Interviewer: Which surface does this nanobody cover on its target, the YCII-related domain-containing protein from Ophiocordyceps australis?

The target sequence is MASSIAKKYDFIVLVPDKPNAQAKRLQVRPLHMQKLTPKVESGTWKLGGAILNELPKDDNPNGFNFAGSALICVAENKDQVIQQLRDDVYATEGVWDVDNAQIYPFICATR

The starting nanobody is QVQLQESGGGLVQPGGSLRLSCAASGRTDGIYSMSWFRQAPGKEREFVATAFWPDFKTFYADSVQGRFTVSRDNAKNTVYLQMNSLKPEDTAVYYCAIDLLSPSYIGLAYWGQGTQVTVSS

The predicted pose of the binder on its target:
Amino acid sequence: MASSIAKKYDFIVLVPDKPNAQAKRLQVRPLHMQKLTPKVESGTWKLGGAILNELPKDDNPNGFNFAGSALICVAENKDQVIQQLRDDVYATEGVWDVDNAQIYPFICATR
Amino acid sequence: QVQLQESGGGLVQPGGSLRLSCAASGRTDGIYSMSWFRQAPGKEREFVATAFWPDFKTFYADSVQGRFTVSRDNAKNTVYLQMNSLKPEDTAVYYCAIDLLSPSYIGLAYWGQGTQVTVSS
Repeated sequence: MASSIAKKYDFIVLVPDKPNAQAKRLQVRPLHMQKLTPKVESGTWKLGGAILNELPKDDNPNGFNFAGSALICVAENKDQVIQQLRDDVYATEGVWDVDNAQIYPFICATR
Repeated sequence: QVQLQESGGGLVQPGGSLRLSCAASGRTDGIYSMSWFRQAPGKEREFVATAFWPDFKTFYADSVQGRFTVSRDNAKNTVYLQMNSLKPEDTAVYYCAIDLLSPSYIGLAYWGQGTQVTVSS
């Protein structure tokens, strides 16, 4: 019986946006969230959010200085995490710079 | 939760006009944007237009710029898509989406069930 219960781990991920990606990020975010729903429901992505380069000046996201995204991804290894990122609409639509993502195994103490 | 209902789709000849509506109900505080997307048979769903809530700034896909206008009724939780100069390539199911861009990572998008627009002679 091959490893039918493969061990999975949490990974903390910081994936930067590509230069000048802000408009595209905001335009396709509803699609990103739609495709994110099954990942959240299955527990594959435990946390997700936008990273900013600086504190926002007001509540208008059009003025936010987006740096990228932060995620907690569940996978067997780092290569699978990279694959999860590359399959996301933010990667395929040119928002995420997956080649420069920082990915570390992560032991989550609280949520 | 938020429920969305699109309406106003139908059959129209090339060059014609339609006005789509998207009515939001339920928990509607905290809306960041309302957007229109469309999906033609055999194609991926694509962005059409967005209206942002705080300043009502609007953005359009290049393919509809100048022909479509998104607007909102401040007295109602309703967003409209005025579609003018319609072309056969505008044929699709049109979906409304609400984005609640929550700082706590819970802001999932909500989607309506869609309304069919058919442009043919």

Designer: The modelled site is a helical stretch and a neighbouring segment of loop and short helix, with a mix of polar and hydrophobic side chains. Every structure and outcome here is a prediction, with no measurement behind it. Numbering runs sequentially along each chain, not by an antibody scheme.

Interviewer: Each variant is compared with the parent, the best design so far. Would S102Y/A109L hurt the binder's grip?

Designer: Yes, it is predicted to weaken binding. Both swaps enlarge CDR3 side chains, but neither design docks reliably, so contacts cannot explain the loss. The starting design remains the parent.

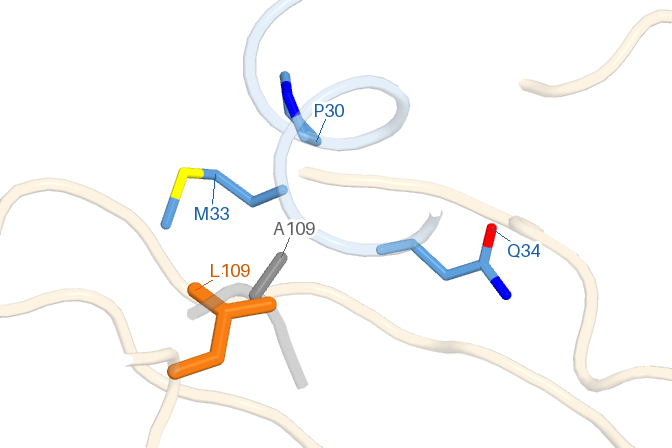
A109L is shown with target P30, M33 and Q34, the old side chain gray, the new one orange and the target's residues blue. These views use one predicted model apiece and draw its polar contacts as dashes; the text counts only contacts that most of the models share.

Interviewer: Does D99L outperform the parent?

Designer: It does, by a large predicted margin, and becomes the new parent. The binder now has a defined pose, with L99 in CDR3 resting against target R29 and P30. Leucine probably suits the proline ring and the hydrocarbon stem of arginine, where burying a charged aspartate would be costly.

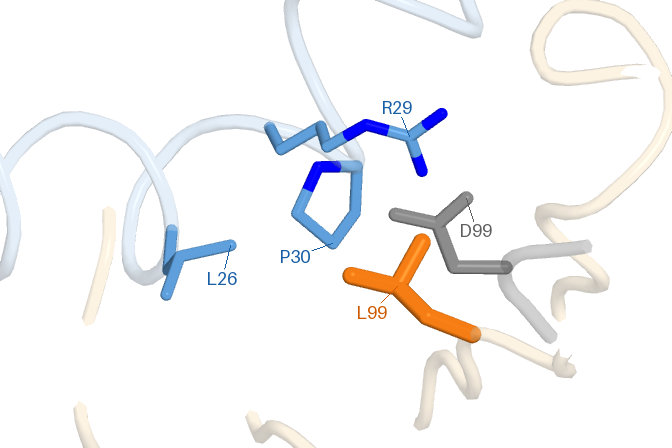
D99L is shown with target L26, R29 and P30.

Interviewer: Is P54Y an improvement?

Designer: No, it is a large predicted step backward. P54 in CDR2 only grazes target N60. Tyrosine presses against it, but the pose shifts and hydrogen bonds disappear: binder Y32 loses its bond to target R29 and its backbone bond to N62, and binder W53 loses its backbone bond to target N60. The extra packing apparently cannot compensate.

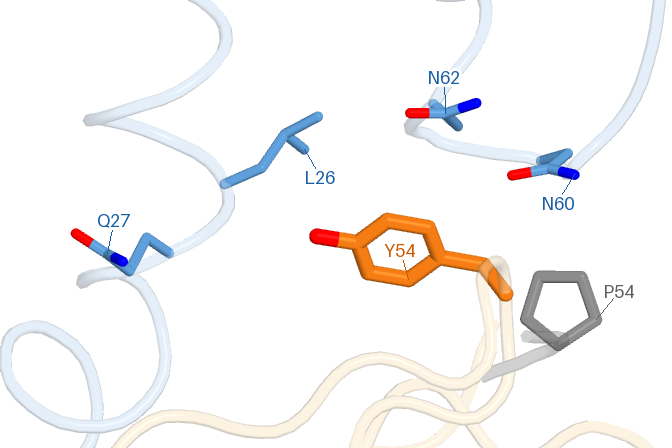
P54Y is shown with target L26, Q27, N60 and N62, the old binder overlaid on the new pose.

Interviewer: What is the expected effect of W53G?

Designer: Binding is expected to fall sharply. W53 in CDR2 makes backbone hydrogen bonds to target N60 and N62, and with glycine no dependable pose remains. Glycine can make such bonds too, so I infer that tryptophan helps hold the loop in shape for them.

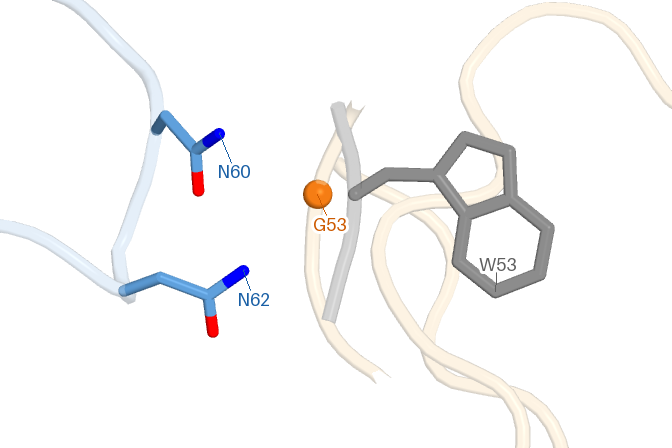
W53G is overlaid on the parent's pose, with target N60 and N62.

Interviewer: How does F59L affect affinity?

Designer: It has no discernible effect on predicted affinity, so the parent stays. F59 in CDR2 lies against target Q27, whereas leucine brushes target A23, L26 and Q27. Binder L101 also loses its contact with target D59. The aromatic ring seems dispensable.

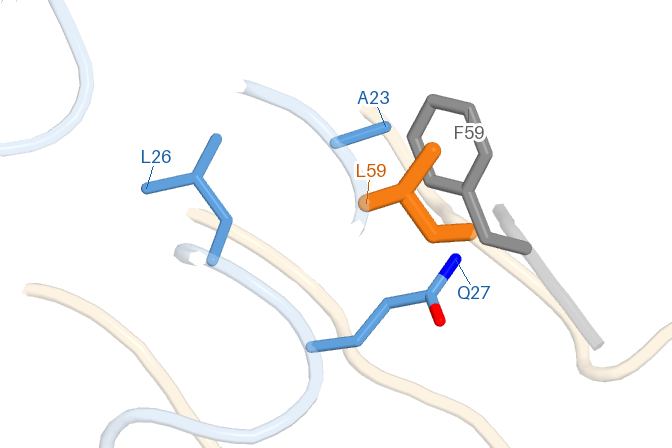
F59L is shown with target A23, L26 and Q27.

Interviewer: Would Y32H loosen the grip?

Designer: Yes, predicted binding is much weaker. Y32 in CDR1 hydrogen-bonds to target R29, sits against P61 and makes a backbone hydrogen bond to N62. The histidine variant has no settled pose. Its smaller, more polar ring may be a poor partner for the proline.

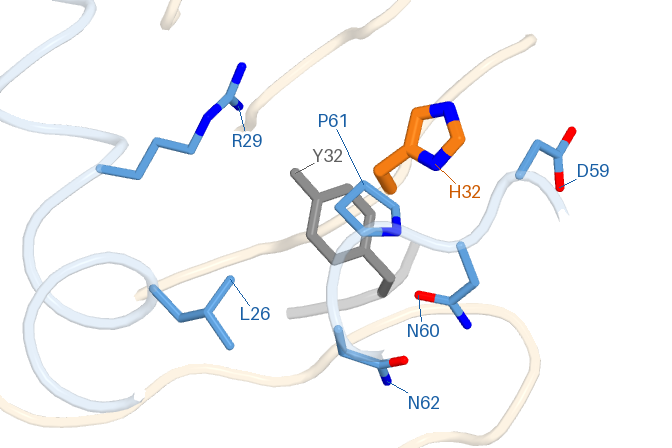
Y32H is shown with target residues including R29, P61 and N62.

Interviewer: Is it fair to say A109W outperforms the parent?

Designer: No, it is predicted to underperform badly. A109 in CDR3 nestles against target M33, and with tryptophan the binder no longer docks convincingly. There is probably too little room for the double ring.

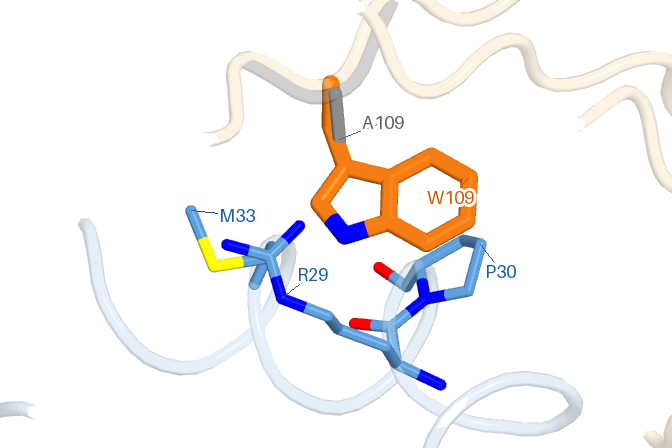
A109W is overlaid on the parent's pose, with target R29, P30 and M33.

Interviewer: Is A109F an improvement?

Designer: No, it is another large predicted setback. Alanine's contact with target M33 again gives way to an uncertain pose. Even a single ring seems too big, which also fits the earlier paired swap involving leucine here.

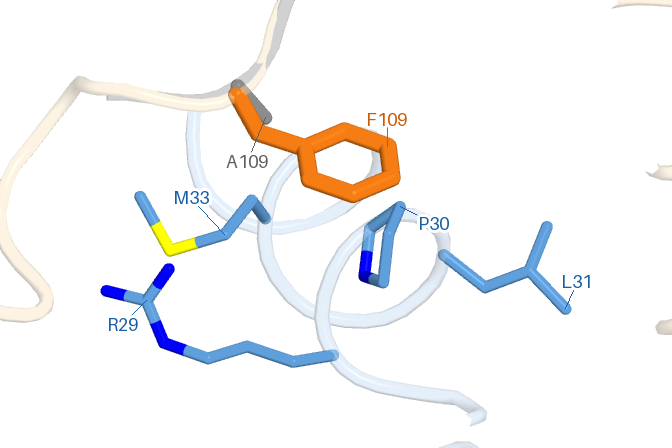
A109F is overlaid on the parent's pose, with target R29, P30, L31 and M33.

Interviewer: What should we expect from P54E?

Designer: It is expected to diminish binding greatly. Proline's touch on target N60 is light, yet glutamate leaves no reliable pose. Since tyrosine also fares badly, proline's value may lie in constraining the CDR2 backbone.

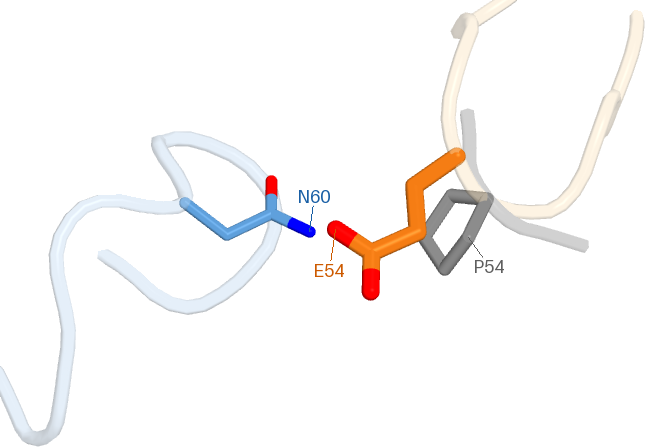
P54E is shown with target N60.

Interviewer: Evaluate the effect of F52Y on affinity.

Designer: Computed affinity is about the same, and the swap is not kept. Either ring at this CDR2 position lies against target L26 and N62, so the added hydroxyl appears to offer little.

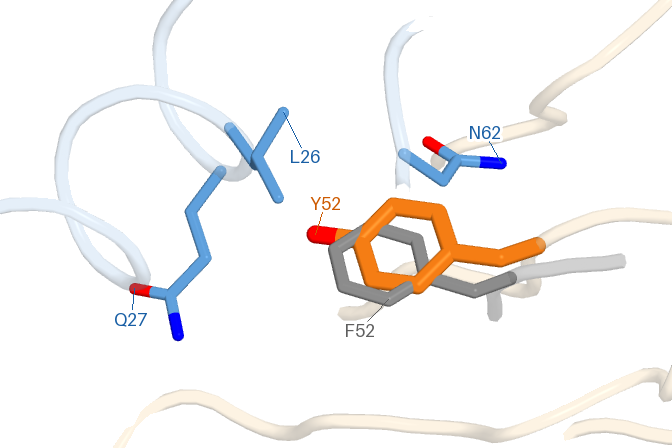
F52Y is shown with target L26, Q27 and N62.

Interviewer: Would F52L/F59L hurt the grip?

Designer: No, it is predicted to improve it, and both swaps join D99L in the new parent. Binder L52 keeps the contact with target N62 but gives up L26. Binder L59 again trades packing against target Q27 for light touches on A23, L26 and Q27, and binder L101 leaves target D59. Since F59L alone is neutral, the gain points to F52L, at least in this pairing. The contacts do not show why.

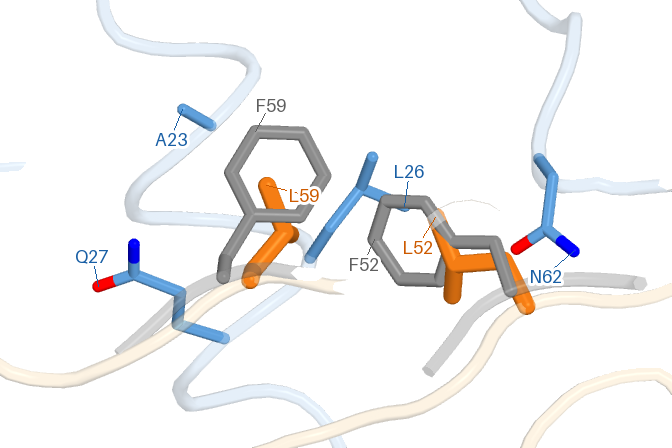
F52L/F59L is shown with target A23, L26, Q27 and N62.

Interviewer: Does G107W outperform this parent?

Designer: No, it underperforms in the prediction. G107 in CDR3 skims target T37, while tryptophan lies against target R29 and P61. The loop may need glycine's flexibility or small size more than that added contact.

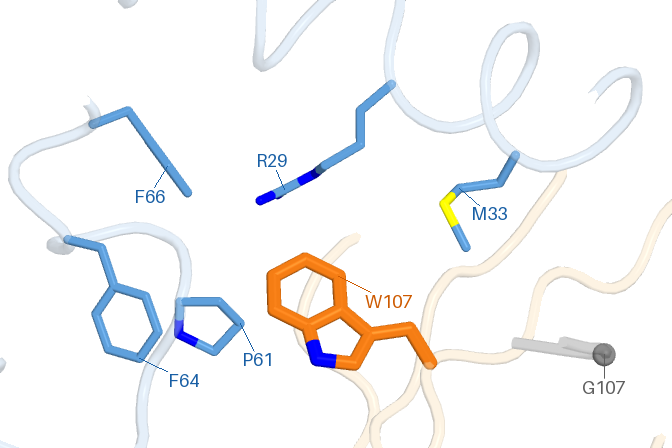
G107W is shown with target residues including R29, M33 and P61, the old binder overlaid on the new pose.

Interviewer: Is L52N/L99M an improvement?

Designer: No, it is a predicted step backward. Binder N52 still meets target N62, and binder M99 adds target M33 to R29 and P30. Binder E44 even gains a salt bridge to target K35. These contacts do not explain the decline, and neither swap can be blamed alone.

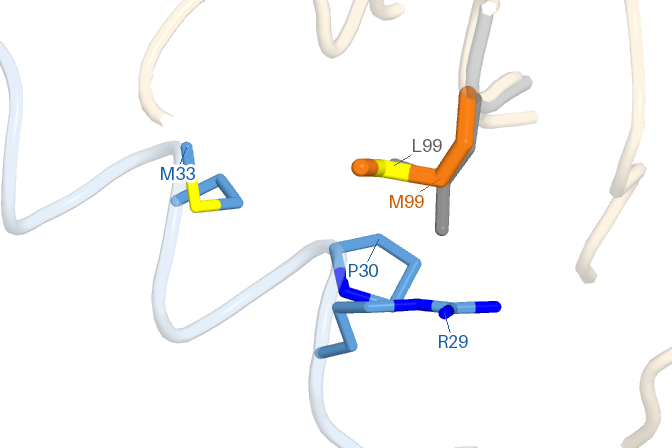
L99M is shown with target R29, P30 and M33.

Interviewer: What is the expected effect of L52H/P54T?

Designer: Binding is expected to drop steeply. In the parent, L52 meets target N62 and P54 grazes target N60, but the variant has no trustworthy pose. Losing the proline could account for that, as in the other swaps there, though histidine may contribute.

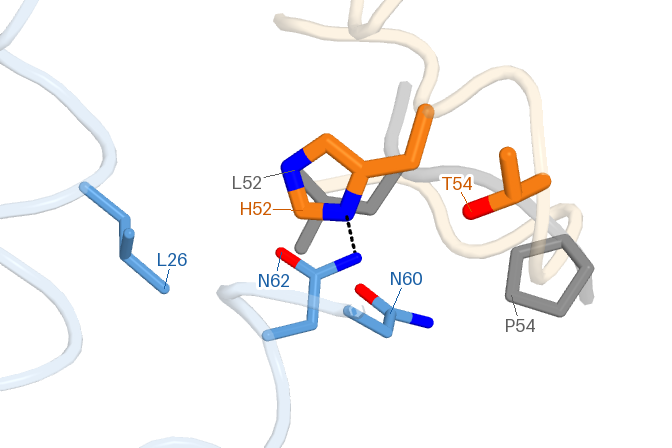
L52H/P54T is shown with target L26, N60 and N62.

Interviewer: How does Y32I/Y105P affect affinity?

Designer: Predicted affinity holds level, and the parent stays. Like tyrosine, binder I32 rests on target P61 and makes the backbone hydrogen bond to N62. In CDR3, proline exchanges Y105's faint contacts with target M33 and F64 for one with P61. Binder L99 loses target P30. Together, the swaps suggest that neither tyrosine is essential.

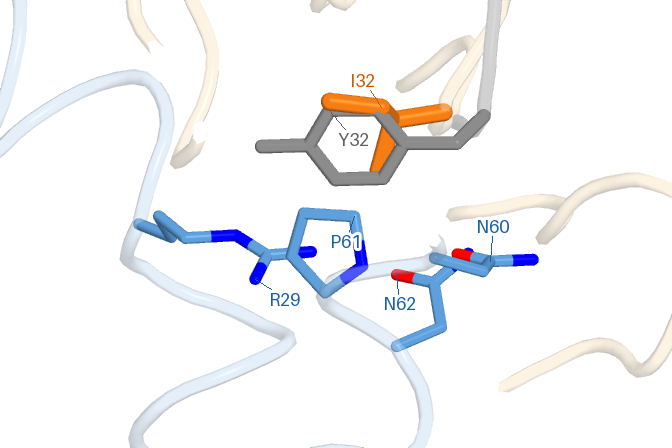
Y32I is shown with target R29, N60, P61 and N62.

Interviewer: Would Y32W/Y105F hurt the grip?

Designer: Yes, modelled binding is far weaker. Binder W32 keeps the contact with target P61 and the backbone bond to N62, and adds R29. Binder F105 loses tyrosine's light contacts, while binder A109 picks up target M33. Tryptophan may be too bulky, but the contacts show no clear cause and the swaps are not separated.

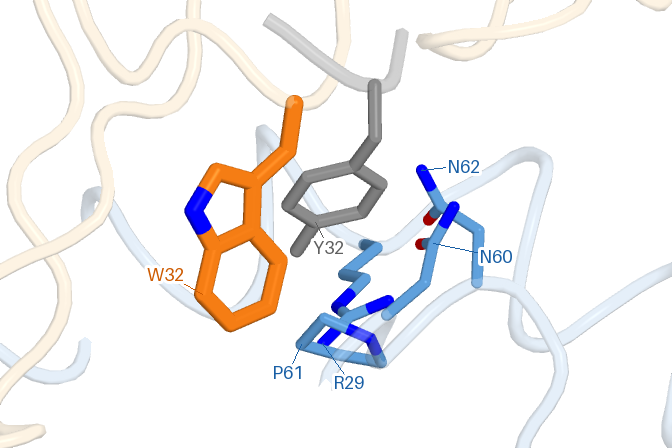
Y32W is shown with target R29, N60, P61 and N62.

Interviewer: Does Y105K outperform the parent?

Designer: No, predicted performance is on par, so it is not kept. Tyrosine's glancing contacts with target M33 and F64 go, lysine finds no lasting partner, and binder A109 gains target M33. Those glancing contacts seem expendable, which casts more suspicion on W32 in the previous variant.

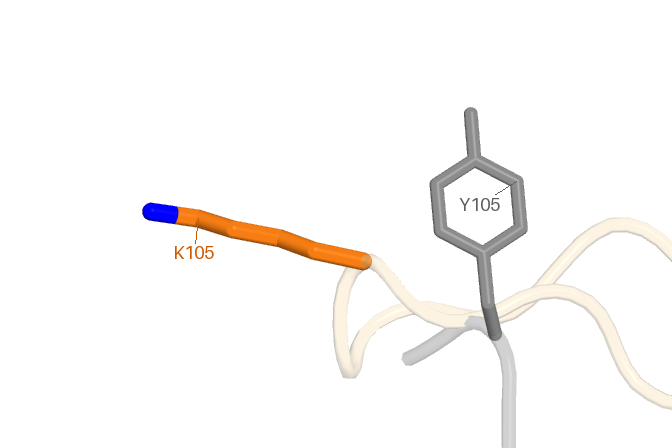
Y105K is shown with the old binder overlaid on the new pose and no target residue near enough to draw.

Interviewer: Is Y32L an improvement?

Designer: No, it is predicted to be on par, and the parent is unchanged. Leucine preserves both the packing against target P61 and the backbone hydrogen bond to N62. In this parent, Y32 already lacks its earlier bond to target R29, and a medium-sized hydrophobic side chain seems sufficient.

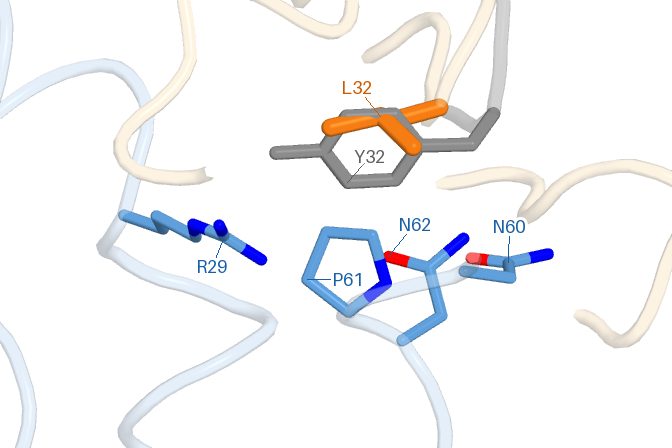
Y32L is shown with target R29, N60, P61 and N62.

Interviewer: What should we expect from L99F?

Designer: It is expected to diminish binding greatly. Phenylalanine keeps target R29 and P30 and reaches M33, but binder L101 loses its hold on target P61. The rigid ring may push the neighbouring part of CDR3 out of place.

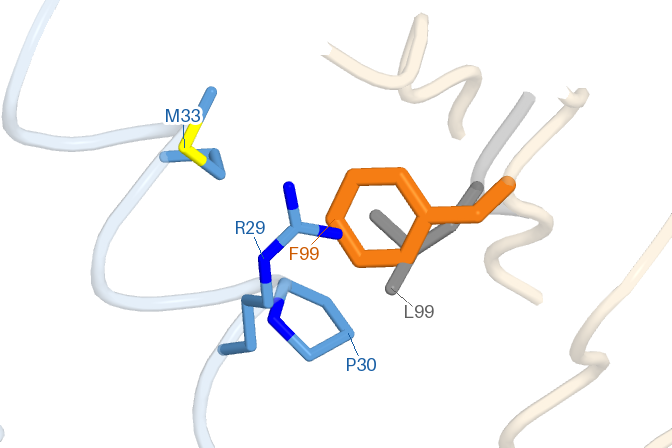
L99F is shown with target R29, P30 and M33.

Interviewer: Which design comes out best overall?

Designer: The one carrying F52L/F59L/D99L. It is predicted to bind far better than the start, with moderate confidence in the modelled interface.

Its sequence is QVQLQESGGGLVQPGGSLRLSCAASGRTDGIYSMSWFRQAPGKEREFVATALWPDFKTLYADSVQGRFTVSRDNAKNTVYLQMNSLKPEDTAVYYCAILLLSPSYIGLAYWGQGTQVTVSS

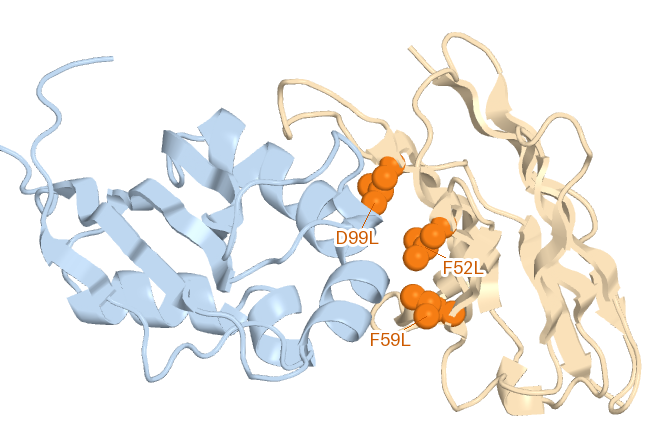
The whole final complex shows the target in pale blue, the binder in pale orange and the F52L/F59L/D99L side chains as orange spheres.

Interviewer: What does this target want from a binder?

Designer: The predictions favor hydrophobic side chains of the proper size. The clearest case is leucine at binder position 99, against target R29 and P30, where aspartate and phenylalanine both do far worse. The binder's framework, untested here, covers more of that helical stretch: F37 meets target P30 and L31, R45 meets target L31, F47 meets target Q27, and W111 meets target P30, L31 and Q34.

Across the site, binder Y32 and L101 cover target P61, while backbone hydrogen bonds tie binder Y32 to target N62 and binder W53 to target N60 and N62. The predictions favor tyrosine, leucine or probably isoleucine at binder position 32, leucine at 52, and keeping W53 and P54. Binder positions 59 and 105 tolerate some change.

They weigh against bulky rings at binder positions 107 and 109, and against histidine or possibly tryptophan at 32. Reaching more target residues does not by itself improve predicted binding, and the favored side chains appear to be those that fit without disturbing the loops.